The site studied on TNF receptor-associated factor 3 from Rhipicephalinae ticks posed a mixed chemical problem. Its loops and short helical stretches set tryptophan, leucine and cysteine side chains beside charged and polar groups, so a binder had to cover greasy surface without leaving those groups unpartnered. All structures and binding outcomes described here came from computation, not measurement.

Target sequence: MPDRGGLRALHRLCDSVTGANWRLTRFEDELTVNQYACRVCHVIPSTTVVLPCSHILCEQCLTGCVVQNGGSICPLDAQPFCEDECQKLKLPAKTKHNLKAHCWNEADGCQFVGSVDAVLLHFDRECAFHALQCPRCEQRILRTDIAAHCFRVLPELLL

Starting nanobody: EVQLQESGGGLVQAGGSLRLSCAASGRTSSLTVMGWFRQAPGKEREFVAEITLLLNVTYYADSVKGRFTISRDNAKNTVYLQMNSLKPEDTAVYYCAALSSSPGLTEYWGQGTQVTVSS

Computed backbone of the complex, before any changes:
């Protein structure tokens, strides 16, 4: 049935939002994300390099393409290229920050969508699907249930 | 279908070193990135380091740059985290993570290994 993971794979931000970087994130605007996301590390960088073979890398992964003789090889199809044959595309910081993303608790039922900044605030402070570690028994308990759980555990501990 | 097994954690004094290992098994042919995250008590899991398997390009969190080194052997299914100049702030459970590109981008996690740095 659906192979949503193909071109619509989850992606990560780098260098954009403290606390959100490197998290595997599902973005709404797949066309924009696919235009910029590195095919090797899956990061949406500030600068995307398009190779002559049309594969897309971040600048960091581009540095890994250089072979012993100073030339470069695409890691995905082995086609040789020169760096001056590549096109660089910048993703403006405002555009990158305004990309709409799903909450990281989507798999647990959360339907919140917003900018990555908004998702981080929601995830850290408000998400009813977020689990926290109980400080007393170390079980992971939903944020909304943590107070009731701690009341049940506390009376038993005081016996 | 991908299993990750960490090893090498333990207790070490500040300034000391540890080397963590993570072996991947199962359907590993689609793995594209492997790396390490850590979670201290009461904090969210945070990124530490990663390496791309096609290119061996590495990334590090600012808090560990210059002290930690991620590497892998020629087998491509085992990554290492060499942790030098350890600080009490590095105390955490360290998790190996891997990304697979097939059938869709999927993350896999190990069970974690405890690292405790004493003053």
């Amino acid at each position: 049935m659906p192979d949503r993971g193909g071109l619509r794979a989850l992606h990560r931000l780098c260098d954009s939002v403290t606390g959100a970087n490197w998290r595997l994130t599902r973005f709404e605007d797949e066309l924009t994300v696919n235009q910029y996301a590195c095919r090797v590390c899956h990061v949406i960088p500030s600068t995307t390099v398009v190779l002559p073979c049309s594969h897309i890398l971040c600048e960091q992964c581009l540095t890994g393409c250089v072979v012993q003789n100073g030339g470069s090889i695409c890691p995905l199809d082995a086609q040789p290229f020169c760096e001056d044959e590549c096109q660089k595309l910048k993703l403006p910081a405002k555009t990158k920050h305004n990309l709409k993303a799903h909450c990281w608790n989507e798999a647990d039922g959360c339907q919140f969508v917003g900018s990555v900044d908004a998702v981080l605030l929601h995830f850290d402070r408000e998400c009813a699907f977020h689990a926290l570690q109980c400080p007393r028994c170390e079980q992971r308990i939903l944020r909304t249930d943590i107070a009731a759980h701690c009341f049940r555990v506390l009376p038993e501990l005081l016996l | 279908e991908v299993q990750l097994q960490e090893s090498g954690g333990g207790l070490v004094q500040a300034g000391g070193s540890l080397r963590l290992s993570c072996a991947a098994s199962g359907r590993t042919s689609s793995l594209t990135v492997m790396g390490w995250f850590r979670q201290a008590p009461g904090k969210e899991r945070e990124f530490v380091a990663e390496i791309t398997l096609l290119l061996n390009v590495t990334y590090y969190a600012d808090s560990v740059k210059g002290r930690f080194t991620i590497s892998r052997d020629n087998a491509k299914n085992t990554v290492y985290l060499q942790m030098n100049s350890l600080k009490p702030e590095d105390t955490a459970v360290y998790y190996c993570a891997a990304l697979s590109s097939s059938p869709g981008l999927t993350e896999y996690w190990g069970q974690g290994t405890q690292v405790t740095v004493s003053s």

Residues are numbered sequentially along each chain, not by an antibody convention, and mutations always refer to the binder. In the starting model, the binder's CDR2 lay across target V40, C41, Q60 and C61, while CDR3 covered target L10, L24 and H42. Binder E50 formed a salt bridge with target R12 and joined framework F47 against target W22.

## Mutant 1: T32I and T52I

Benchmarked against the starting design, the T32I/T52I mutant ranked higher for predicted binding. In CDR1, T32 had hydrogen-bonded to target H42, whereas I32 simply rested against it. In CDR2, T52 had touched target V40 and C41, and I52 kept C41. The pose shifted, bringing binder V33 onto target W22 and binder L54 onto target P75, but breaking the backbone hydrogen bond from binder T58 to target Q60. Isoleucine may have suited the nonpolar surface better, although neither mutation was tested alone. Both were carried forward.

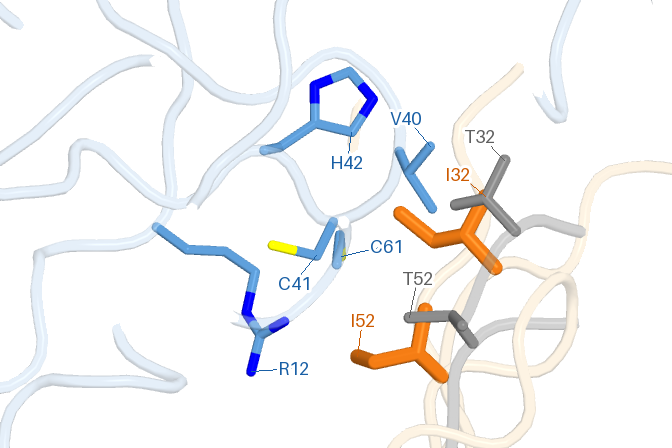
T32I and T52I near target V40, C41 and H42, with old side chains in gray, new ones in orange and target residues in blue. The close-ups each come from a single predicted structure, whose polar contacts are dashed; the text counts only contacts that most of the models share.

## Mutant 2: G35Y and L105I

When G35Y and L105I were assessed, the binder was predicted to fall far short of the best design so far. G35 in CDR1 had grazed target W22, and L105 in CDR3 had nestled among target L10, H11, L24 and H42. No reliable pose emerged. Tyrosine may have crowded the space left by glycine, or isoleucine's branching may have fitted poorly.

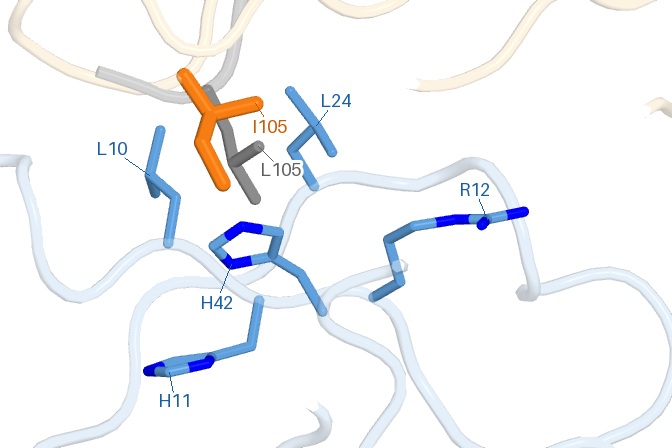
L105I, laid onto the earlier pose, near target L10, H11, L24 and H42.

## Mutant 3: I52Y and S101G

The mutant carrying I52Y and S101G was probably a much worse binder, according to the prediction. I52 had lain against target C41, while S101 in CDR3 only brushed target H42. The mutant could not be placed with confidence. An aromatic ring may have been too large beside C41, though glycine could also have loosened CDR3.

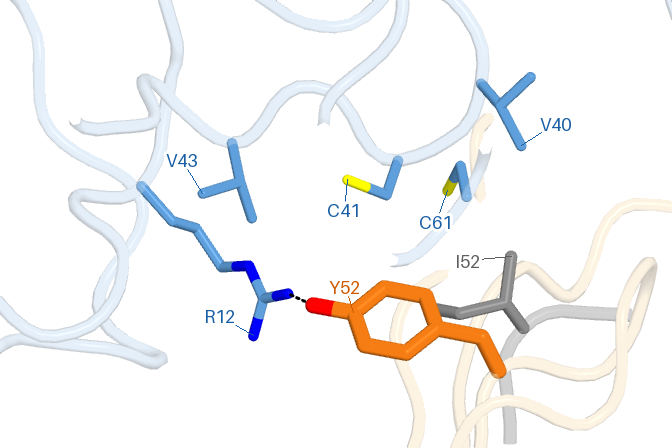
I52Y near target V40, C41 and C61.

## Mutant 4: G35R and L55I

With G35R and L55I, predicted binding suffered greatly. L55 in CDR2 had filled a largely nonpolar patch formed by target V40, C61, G64 and P75, and the new pose was uncertain. Both large replacements for G35 were consistent with limited room near target W22, but each had accompanied a leucine-to-isoleucine change that could have been responsible.

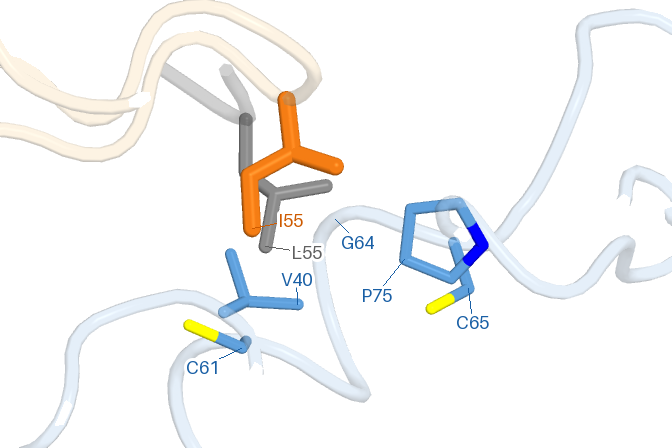
L55I near target V40, C61, G64 and P75.

## Mutant 5: V57S and P103T

In the presence of V57S and P103T, modelled binding appeared sharply diminished. V57 in CDR2 had leaned on target Q60, and the backbone of P103 in CDR3 had hydrogen-bonded to target R8. No dependable pose remained. Serine offered less nonpolar surface, and removing proline may have relaxed the loop.

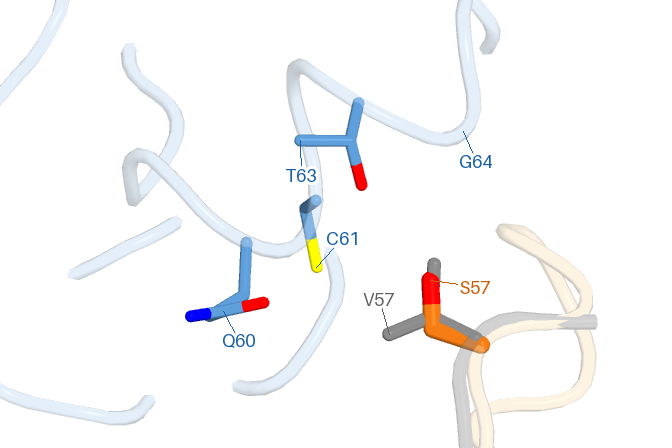
V57S, laid onto the earlier pose, near target Q60 and C61.

## Mutant 6: V57A and P103G

Compared with the best design so far, the V57A/P103G mutant ranked far lower for predicted binding. The same contacts with target Q60 and R8 were at stake, and the pose was again unresolved. Alanine added no hydroxyl, so lost bulk at position 57 or lost rigidity at 103 was a likelier shared cause than polarity.

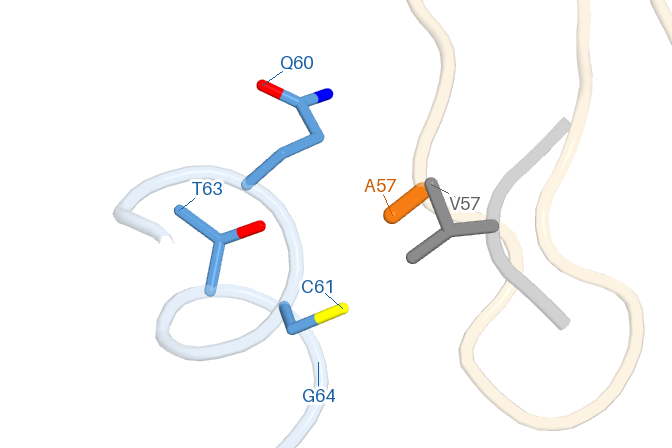
V57A near target Q60 and C61.

## Mutant 7: L54S

Once L54S was introduced, the binder was predicted to outperform the best design so far. L54 in CDR2 had pressed against target V40 and P75, whereas serine scarcely reached V40. The pose shifted: binder Y59 gained contact with target W22, binder V33 and A97 left it, and I32 left target H42. Binder E44 also approached the like-charged target D124. The smaller side chain perhaps let the binder settle differently, though the contacts did not clearly explain the gain. L54S was retained.

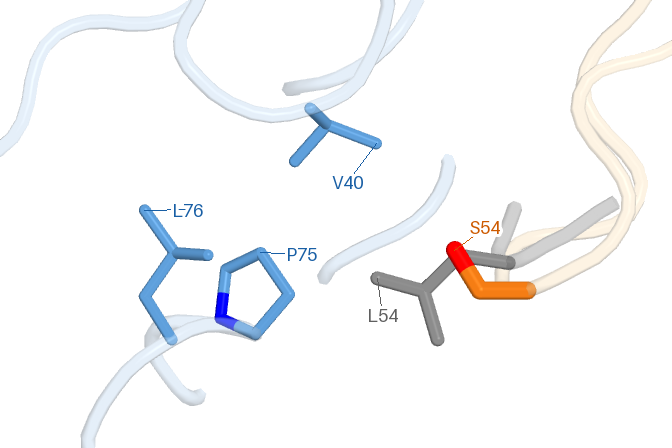
L54S near target V40 and P75.

## Mutant 8: P103R and E107Y

The P103R/E107Y mutant was computed to be a much poorer binder. P103 by now had no stable target contact, but E107, also in CDR3, lay against target L24 and hydrogen-bonded to its backbone. Without a credible new pose, the effects of replacing that carboxylate and adding arginine could not be separated.

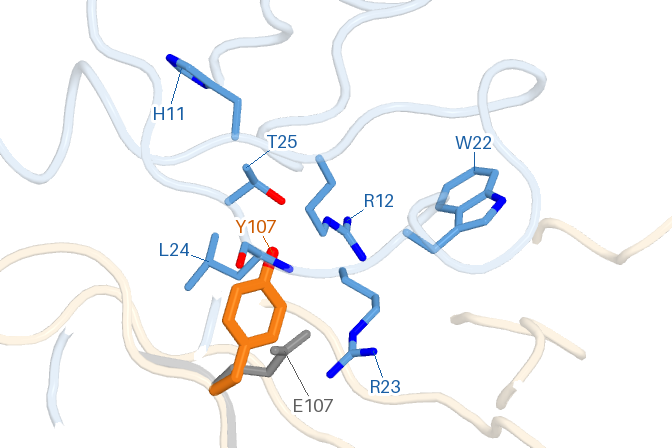
E107Y, laid onto the earlier pose, near target R12, W22 and L24.

## Mutant 9: L99Y and L105Y

For L99Y with L105Y, predicted binding fell steeply. In CDR3, Y99 preserved the leucine's contact with target L24, while Y105 kept target L10 and H42 but lost L24. Framework F37 also parted from target W22. The rings may have fitted less closely than the leucines around L24.

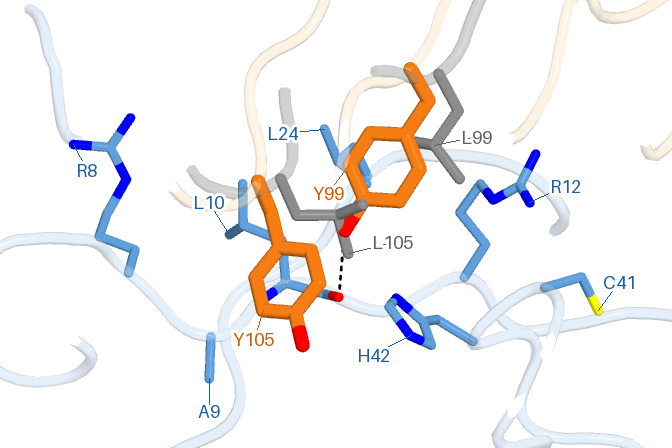
L99Y and L105Y near target L10, L24 and H42.

## Mutant 10: E50R and S101Y

With E50R and S101Y present, modelled binding appeared greatly weakened. E50 in CDR2 had paired with target R12 and touched W22, whereas S101 had no lasting contact. The model gave no trustworthy pose. Replacing a salt bridge with two facing positive charges was the plausible cause, although S101Y may have contributed.

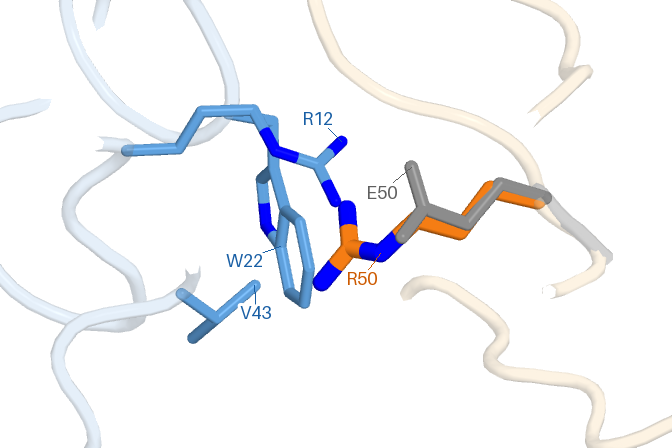
E50R, laid onto the earlier pose, near target R12 and W22.

## Mutant 11: S54F and T106W

Set against the best design so far, the S54F/T106W mutant ranked much lower for predicted binding. S54 had only skimmed target V40, as had T106 in CDR3 with target L24, and the mutant's placement was uncertain. The result agreed with a preference for a small residue at 54, but tryptophan could equally have disturbed CDR3.

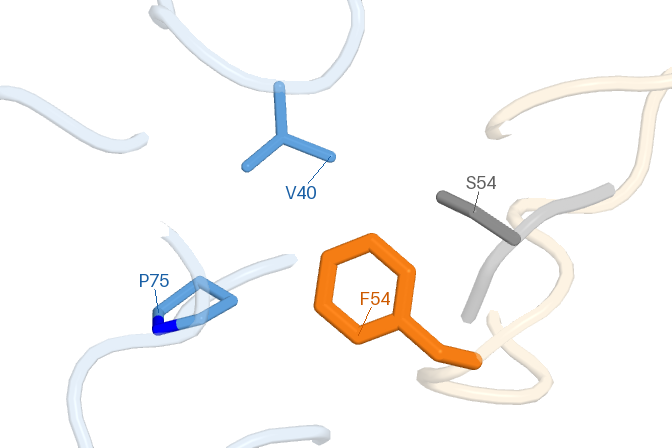
S54F near target V40 and P75.

## Mutant 12: E107Y

Assessed alone, E107Y left the binder far behind the best design so far in predicted binding. The glutamate that had hydrogen-bonded to the backbone of target L24 was gone, and no convincing pose was found. With threonine at 106, tyrosine apparently could not compensate, so mutant 8 did not need P103R to explain its decline.

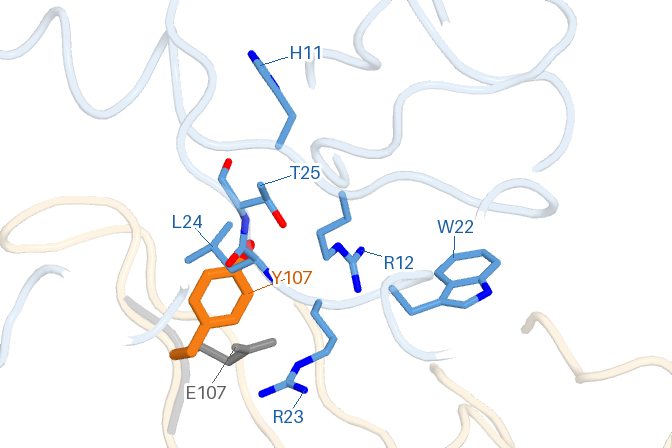
E107Y, laid onto the earlier pose, near target W22, R23 and L24.

## Mutant 13: T106Y

The single mutant T106Y was, by prediction, a far weaker binder. T106 had made only glancing contact with target L24, yet the mutant had no well-defined pose. So slight a contact did not explain the loss.

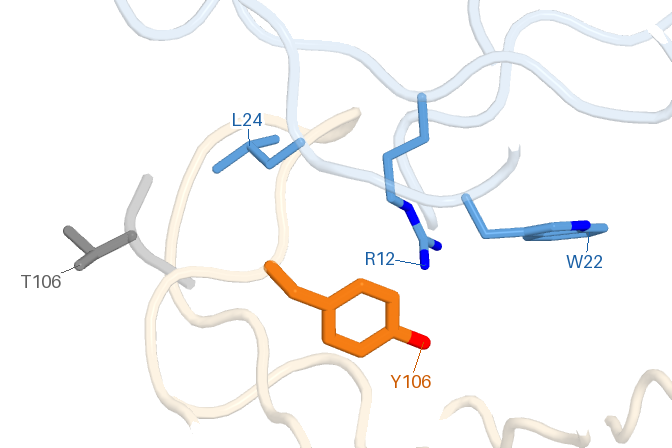
T106Y, laid onto the earlier pose, near target R12, W22 and L24.

## Mutant 14: I52W and T106L

In the case of I52W and T106L, predicted binding suffered badly. I52 had sat against target C41 and C61, but W52 met target G19, W104, L120, F123 and D124 in a different pose. L106 lost even the threonine's faint contact with target L24. As with I52Y, the ring may have been too bulky for the cysteine patch, though neither mutation was isolated.

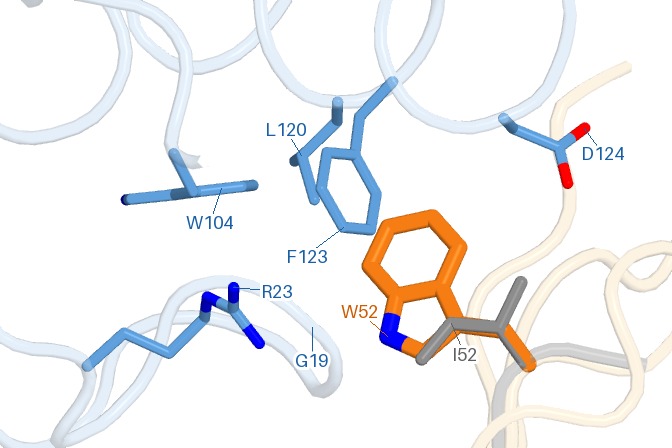
I52W, with the old binder laid onto the new pose, near target W104, L120, F123 and D124.

## Mutant 15: T106Y and E107Y

In the presence of both T106Y and E107Y, modelled binding appeared enhanced. Y107 gave up the glutamate's hydrogen bond to the backbone of target L24 but still lay against that residue, and formed hydrogen bonds to target R12 and the backbone of W22. Binder L99 also gained contact with R12. Y106, like the threonine, hardly reached L24. Since each mutation alone had been strongly unfavorable, the gain required the pair, perhaps because Y106 shaped the loop to position Y107. Both were kept.

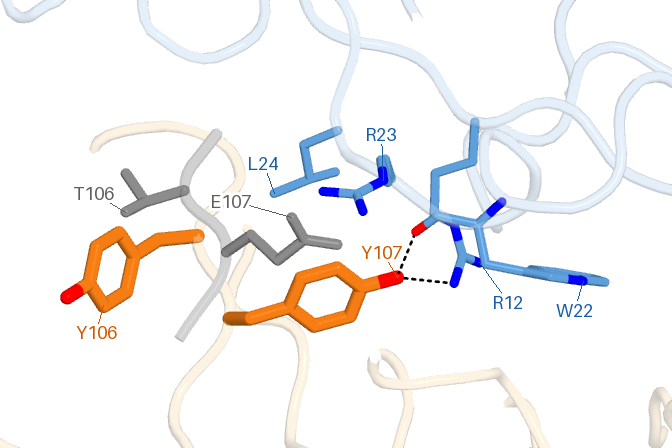
T106Y and E107Y near target R12, W22 and L24.

## Mutant 16: S100T and P103Y

Benchmarked against the best design so far, the S100T/P103Y mutant ranked about equally for predicted binding. Neither residue at CDR3 position 100 held a steady target contact. Y103 lost the proline's marginal contact with target L7, and binder L99 left target R12. These peripheral positions seemed tolerant in this background, and the mutations were not adopted.

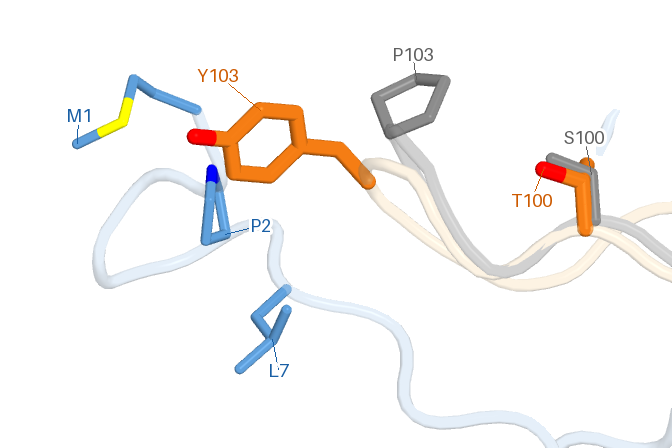
S100T and P103Y near target M1, P2 and L7.

## The resulting design and its site

Mutant 15 was the best design overall, carrying T32I, T52I, L54S, T106Y and E107Y. It ranked far above the start for predicted binding, and its interface was modelled with confidence.

Final nanobody: EVQLQESGGGLVQAGGSLRLSCAASGRTSSLIVMGWFRQAPGKEREFVAEIILSLNVTYYADSVKGRFTISRDNAKNTVYLQMNSLKPEDTAVYYCAALSSSPGLYYYWGQGTQVTVSS

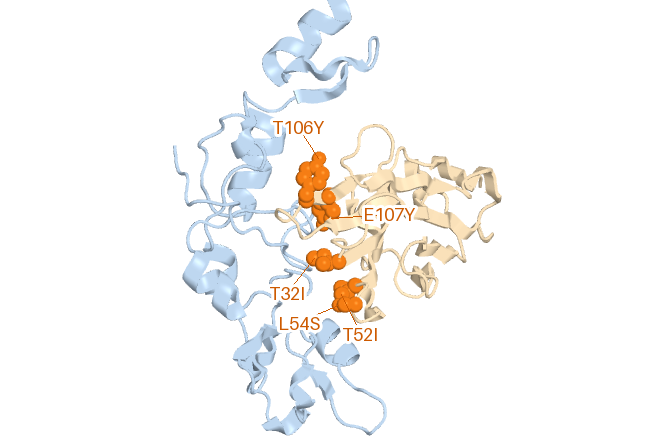
The final complex, with the target in pale blue, the binder in pale orange and side chains that differ from the start as orange spheres.

The predictions favored medium-sized aliphatic side chains in CDR2, with binder I52, L55 and V57 covering target V40, C41, Q60, C61 and P75, and a small serine at 54. Target W22 was met by binder F37, F47 and Y59, and target R12 by the acidic E50. In CDR3, they favored leucines at 99 and 105 around target L24, and a hydrogen-bonding tyrosine at 107 when accompanied by tyrosine at 106.

They disfavored either of those tyrosines alone. On the weaker evidence of paired mutations, they also argued against aromatic rings at 52, 54, 99 and 105, large residues at 35, a positive charge at 50, smaller residues at 57, and isoleucine at 55 or 105.